The target's only histidine lies near the start of a strand that a nanobody can pair with, backbone to backbone. The target is an AlpA family phage regulatory protein from Chromobacterium violaceum, possibly one domain of it. Nothing described here has been made or tested in a laboratory: the structures are modelled, and every effect on binding is a prediction.

Target sequence: MPPHVITLPETGYIRQPLLVGEAKSGKPGILPFSVSTLWRRVRAGTFPAPIKLSDRVTAWKAEDIREWLDSQNRAA

Starting nanobody, the first parent sequence: DVQLVESGGGLVQPGGSLRLSCAASESISSKDTLAWYRQGPGEQRELVAVIPSVDYLIYADSVKGRFTISRDNAKNMVYLLMSNLRPEDTAVYYCNRILGGPWGQGTQVTVSS

Numbering simply runs along each chain, not by an antibody scheme. The histidine is His4 of the target, and its strand runs on through Leu8. In the starting model, binder residues Asp55, Leu57, Tyr59 and Asp61 pair with this strand through their backbones. Beside it lies a largely nonpolar loop, target Pro28 to Phe33, which faces CDR2 and CDR3 of the binder. Target Asn73 to Ala76, near the chain's end, meets the tip of CDR3. Each mutant below is compared with the current parent sequence, which is replaced only when a mutant is predicted to bind better.

Suppose L57Q + P102E were introduced into the binder. What would happen to its binding? In CDR2, Leu57 packs against target Pro3 and pairs through its backbone with His4 and Ile6. In CDR3, Pro102 rests on target Ala76.

Prediction: it would probably weaken, and by a large margin, so the parent stays. The model gives no reliable placement for either new residue. One plausible factor is polar glutamine replacing a greasy side chain, but the pair alone cannot show which mutation does the harm.

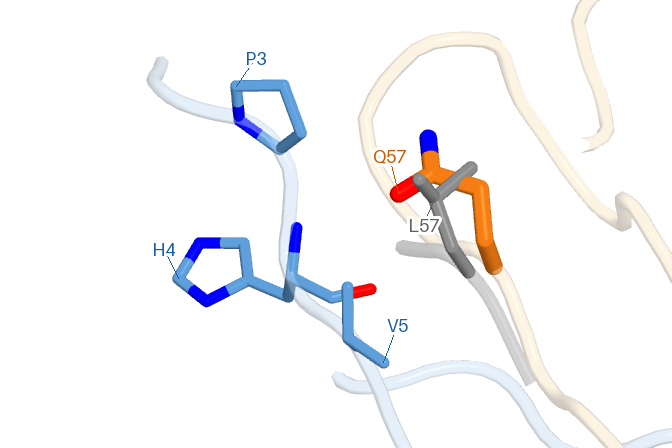
L57Q near target Pro3, His4 and Val5, with the old side chain in gray, the new one in orange and the target's residues in blue. These views use one predicted model apiece and draw its polar contacts as dashes; the text goes by what most predictions agree on, which may be fewer bonds.

Does I58P weaken binding? Ile58, in CDR2, packs against target Ile6, Leu18 and Ile30, bridging the strand and the nonpolar loop.

Prediction: yes, it does, and severely; the parent is unchanged. The mutant's contacts cannot be read with confidence. Proline restricts the backbone, which probably suits this stretch poorly, since its neighbors pair with the target strand.

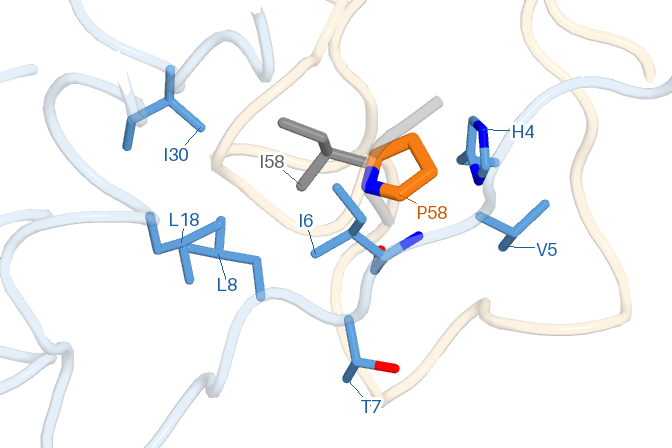
I58P laid onto the parent's pose, near target Ile6, Leu18 and Ile30.

If we make P102E, this time alone, do we lose affinity? Pro102 of the binder still touches target Ala76.

Prediction: no, affinity is about the same, and the parent stays. Glu102 rests on target Arg74 and Ala76, while binder Ile98 gains Leu69. Opposite charges at 102 and Arg74 might be expected to help, yet no clear gain appears. Because this mutation is tolerated alone, the first mutant's loss probably traces to L57Q.

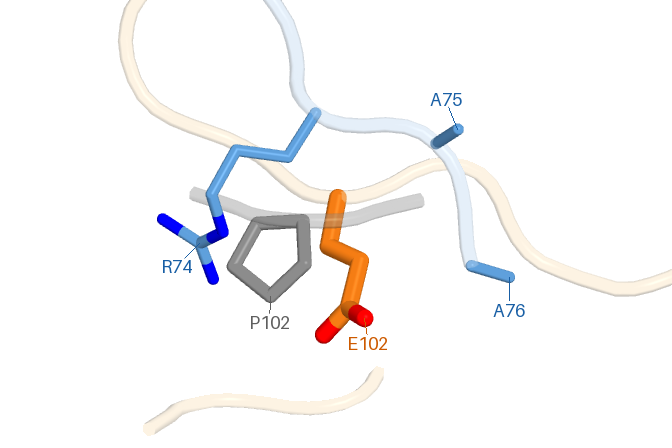
P102E near target Arg74, Ala75 and Ala76.

Would P52G be considered an affinity-maturing change? Pro52, in CDR2, packs on target Pro28.

Prediction: no, it erodes affinity heavily, and the parent is kept. The new residue has no dependable modelled position. Glycine has no side chain to cover Pro28, which is a likely part of the loss.

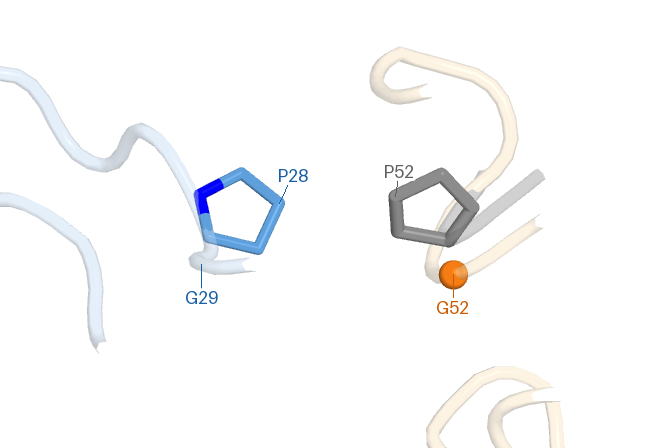
P52G near target Pro28 and Gly29.

A colleague asks for a check: is the P102R version a better binder than the parent sequence? Again the residue replaced is Pro102, beside target Ala76.

Prediction: yes, it's the better binder, and P102R is carried forward. Arg102 lies against target Arg74 instead of Ala76. Ile98 gains Leu69, as it does with glutamate here, and Ile58 loses Leu18. These contacts do not explain the gain; two like charges side by side would, if anything, suggest the reverse.

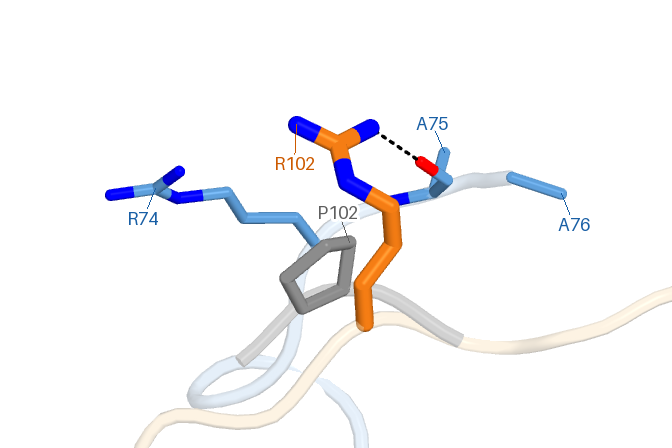
P102R near target Arg74, Ala75 and Ala76.

Suppose Y56H were introduced into the new parent. What would happen to its binding? Tyr56, in CDR2, lies across target His4, Ile6, Lys27 and Pro28.

Prediction: it would probably weaken greatly, so the parent stays. His56 keeps His4 and Pro28 but loses Ile6 and Lys27. Leu57 gains Val5 and Ile58 regains Leu18, without rescuing the mutant. Histidine's smaller ring likely covers less of this surface.

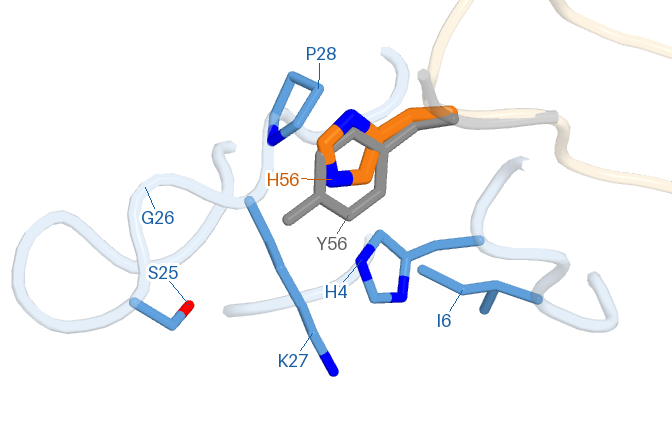
Y56H near target His4, Ile6, Lys27 and Pro28.

Does Y56F + G100F weaken binding? Tyr56 has the contacts just described, and Gly100, in CDR3, makes a hydrogen bond from its backbone to target Asn73.

Prediction: yes, it does, by a wide margin; the parent remains. Phe56 still covers His4, Lys27 and Pro28, and Ile58 reaches Leu18. Phe100, however, has only marginal contact with Gln72 and Asn73, and the backbone hydrogen bond is gone. A bulky ring in place of glycine may disturb this turn, but the loss cannot be assigned to either mutation.

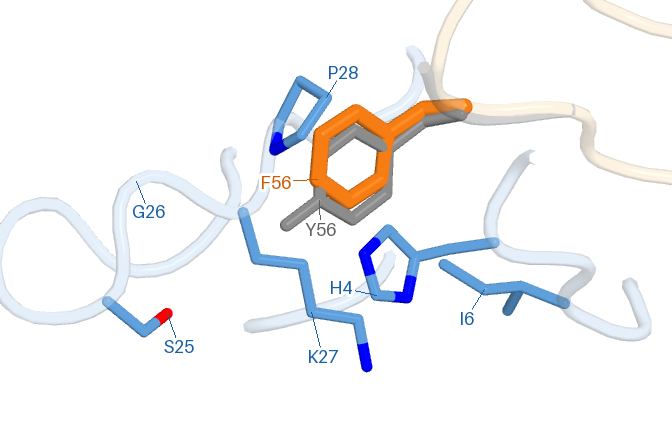
Y56F near target His4, Ile6, Lys27 and Pro28.

If we make Y56E + G101L, do we lose affinity? Tyr56 is as before; Gly101, in CDR3, uses its backbone to hydrogen-bond with target Asn73 and Arg74.

Prediction: yes, affinity falls sharply, and the parent is retained. Neither replacement can be placed with confidence. Glutamate lacks tyrosine's aromatic ring, and leucine adds bulk where glycine had none; either could contribute, and the pair does not separate them.

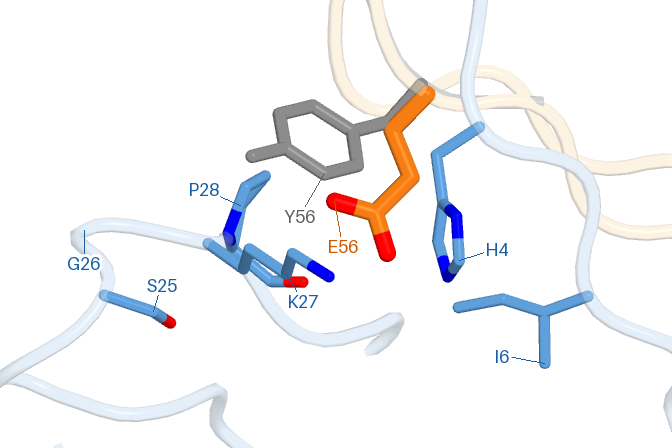
Y56E near target His4, Ile6, Lys27 and Pro28.

Would I98F be considered an affinity-maturing change? Ile98, in CDR3, packs against target Pro32 and Leu69.

Prediction: no, it erodes affinity strongly, so the parent stands. The model does not settle Phe98 convincingly at the interface. Both side chains are nonpolar, so size is the likelier problem: the larger ring may not fit where isoleucine does.

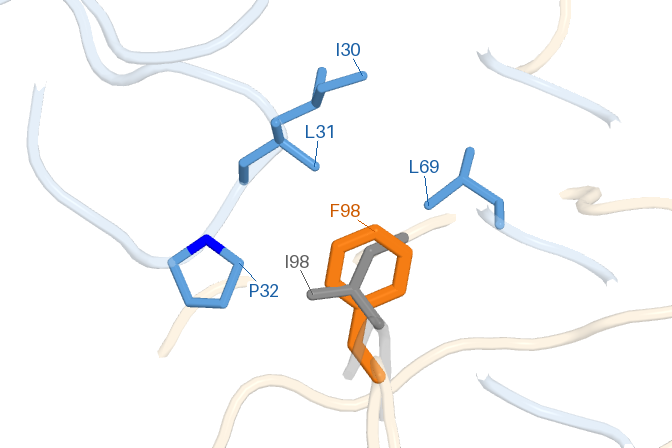
I98F near target Ile30, Leu31, Pro32 and Leu69.

Another request for a second opinion: is the T33Y version a better binder than the parent sequence? Thr33, in CDR1, makes only marginal contact with target Ile30.

Prediction: yes, it's the better binder, and T33Y joins P102R in the parent. Tyr33 packs on Ile30, Leu31 and Pro32. Nearby, Gln44 gains Arg66, Leu47 gains Ile30 and Ile58 gains Gly29, while Gly100 loses its hydrogen bond to Asn73. A large aromatic ring probably covers the nonpolar loop better than small threonine.

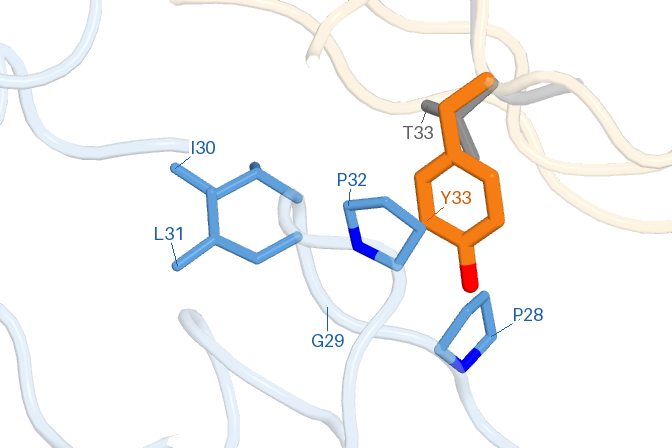
T33Y near target Ile30, Leu31 and Pro32.

Suppose Y56R were introduced into the binder. What would happen to its binding? Tyr56 still touches target His4, Ile6, Lys27 and Pro28.

Prediction: it would probably weaken, with a large loss; the parent is unchanged. Arg56 keeps only Pro28. Elsewhere, Gln44 loses its contacts with Arg66, and Leu47 loses Ile30. Losing the aromatic ring, and bringing positive charge near Lys27, may both hurt.

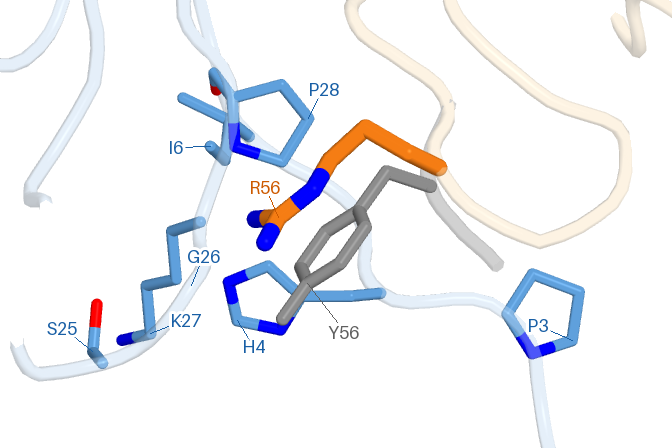
Y56R near target His4, Ile6, Lys27 and Pro28.

Does L57F + I58V weaken binding? Leu57 touches target Pro3 and pairs with His4 and Ile6; Ile58 now packs on Ile6, Gly29 and Ile30.

Prediction: no, binding looks much the same, and the parent stays. Phe57 keeps all of leucine's contacts, and Val58 keeps Ile6 and Ile30 but not Gly29. Leu47 trades Ile30 for Leu69, Gln44 loses its packing on Arg66, and Val50 loses Ile30. Both replacements remain nonpolar, which may explain the tolerance, though opposing effects could also cancel.

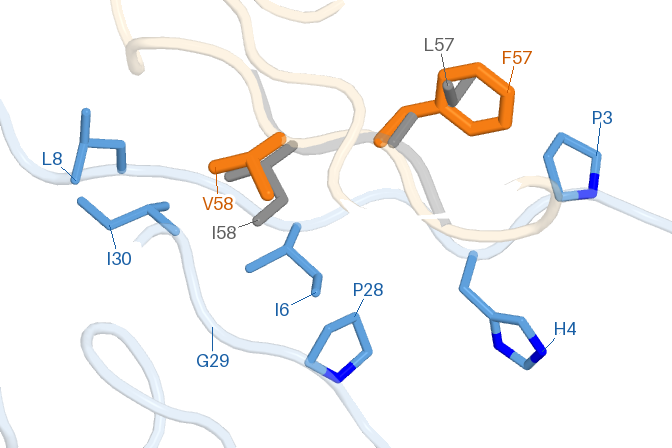
L57F + I58V near target Pro3, His4, Ile6, Gly29 and Ile30.

If we make N96T, do we lose affinity? Asn96, in CDR3, packs on target Asn73.

Prediction: no, affinity is roughly kept, without a gain, so the parent remains. Thr96 still packs on Asn73 and adds a hydrogen bond to it. Both side chains are small and polar, so they probably serve similarly here.

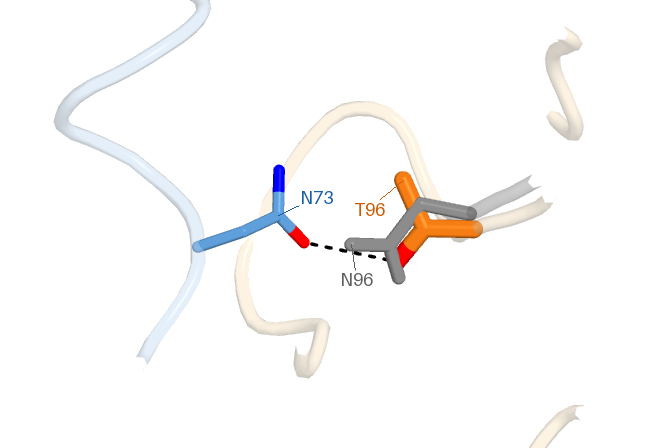
N96T near target Asn73.

Would Y33S be considered an affinity-maturing change? Tyr33 of the parent covers target Ile30, Leu31 and Pro32.

Prediction: no, it erodes affinity badly, and Tyr33 is kept. Ser33 holds no lasting contact with the target. Val50 loses Ile30, Ile58 loses Gly29 and Asn96 loses Asn73, although Gly100 regains its hydrogen bond to Asn73. Serine is probably too small and polar to cover the nonpolar loop.

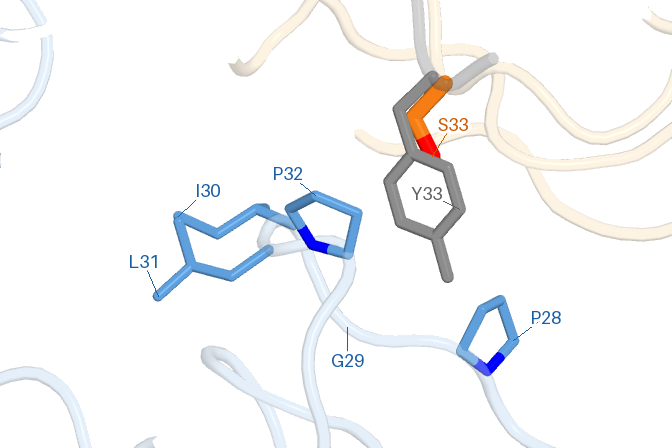
Y33S near target Ile30, Leu31 and Pro32.

A study partner wants this checked: is the V54K + I58F version a better binder than the parent sequence? Val54, in CDR2, only grazes target Pro3, while Ile58 packs on Ile6, Gly29 and Ile30.

Prediction: yes, it's the better binder, and both mutations are carried forward. Lys54 still only grazes Pro3. Phe58 keeps isoleucine's contacts and adds Leu8 and Leu18. Gly100 regains its bond to Asn73, while Gln44, Leu47 and Tyr56 each lose a contact. The larger nonpolar surface at 58 is a plausible source of the gain, but a contribution from Lys54 is not excluded.

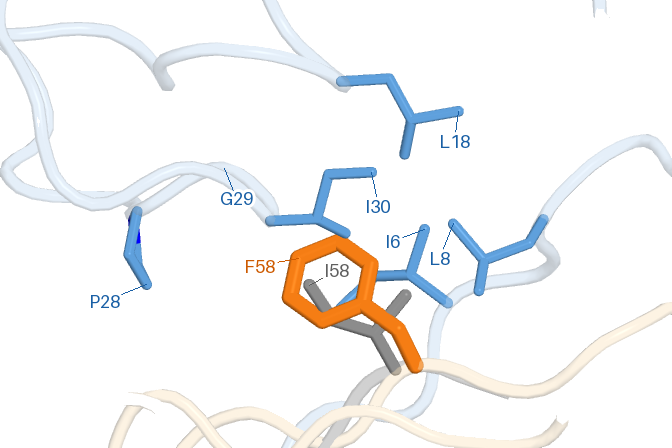
I58F near target Ile6, Leu8, Leu18, Gly29 and Ile30.

Suppose Y33F + P52V were introduced into the binder. What would happen to its binding? Tyr33 covers target Ile30, Leu31 and Pro32, and Pro52 covers Pro28.

Prediction: probably little change at all, so the parent stays. Phe33 and Val52 keep those same contacts, yet Ile98 loses Leu31, Pro32 and Leu69. Keeping an aromatic ring at 33 and a nonpolar side chain at 52 may be enough, though the two effects are not separated.

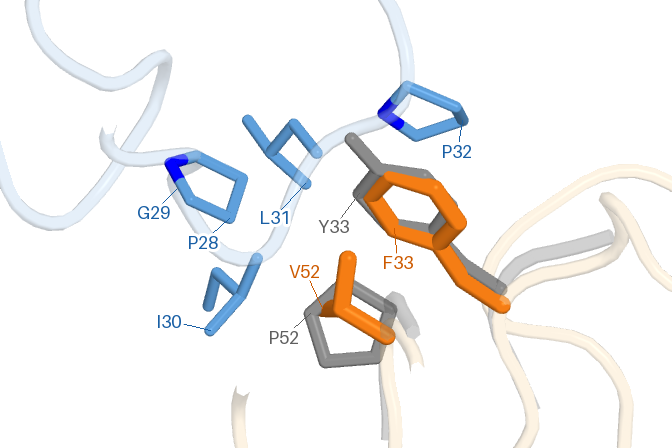
Y33F + P52V near target Pro28, Ile30, Leu31 and Pro32.

Does Y33T + F58I weaken binding? Tyr33 covers the loop as before, and Phe58 spans target Ile6, Leu8, Leu18, Gly29 and Ile30.

Prediction: yes, it does, very markedly, and the parent is retained. Thr33 only skims Ile30 and Pro32, and Ile58 keeps just Ile6 and Ile30. Tyr56 gains Ile6, but Val50 loses Ile30. Both replacements are smaller, so reduced nonpolar cover is a likely cause, with the shares unknown.

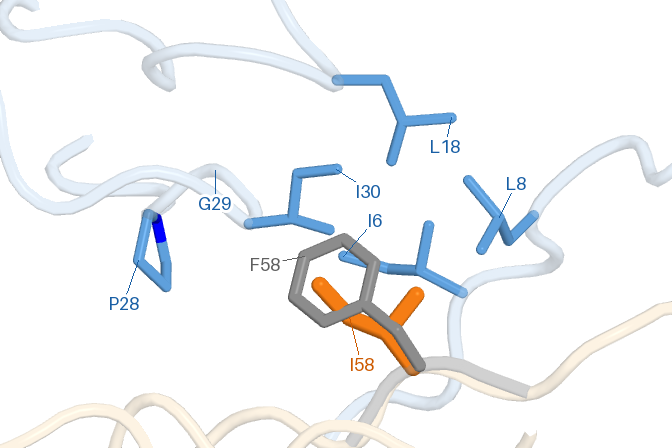
F58I near target Ile6, Leu8, Leu18, Gly29 and Ile30.

The best design overall is therefore the last parent sequence, carrying T33Y, V54K, I58F and P102R. It is predicted to bind far better than the starting nanobody.

Final nanobody: DVQLVESGGGLVQPGGSLRLSCAASESISSKDYLAWYRQGPGEQRELVAVIPSKDYLFYADSVKGRFTISRDNAKNMVYLLMSNLRPEDTAVYYCNRILGGRWGQGTQVTVSS

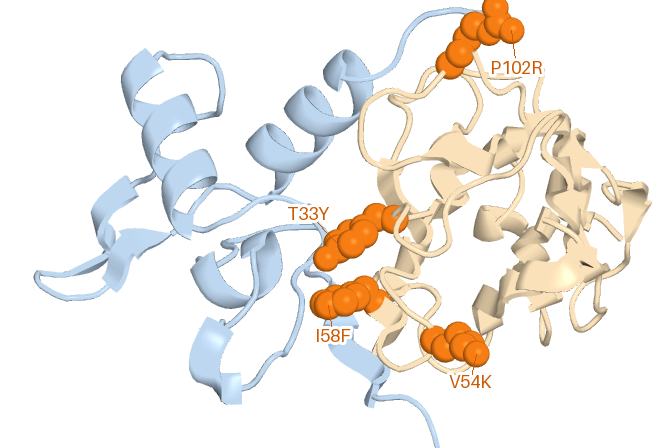
The whole final complex, with the target in pale blue, the binder in pale orange and the side chains that differ from the start as orange spheres.

What does this target want from a binder? The predictions favor nonpolar cover over the loop from Pro28 to Phe33, joined to backbone pairing along the strand from His4 to Leu8. At binder position 33, they favor a large aromatic: tyrosine helps, phenylalanine appears tolerated in a pair, and serine is costly. Position 58 calls for a nonpolar side chain, with phenylalanine promising though never tested alone, and proline is best avoided. Position 57 should stay greasy, as leucine or perhaps phenylalanine; glutamine is the likely culprit in its pair. Position 52 needs a side chain over Pro28, so proline serves, valine may, and glycine does not.

Tyrosine is the safest choice at 56. Histidine and arginine fail there alone; phenylalanine and glutamate fail only in pairs, so their own effects remain open. At 98, isoleucine is favored over phenylalanine. Arginine is favored at 102, for reasons the contacts leave unclear, while glutamate merely matches proline. Position 96 accepts asparagine or threonine. Keeping glycine at 100 and 101 is prudent but unproven, because each was changed only alongside Tyr56.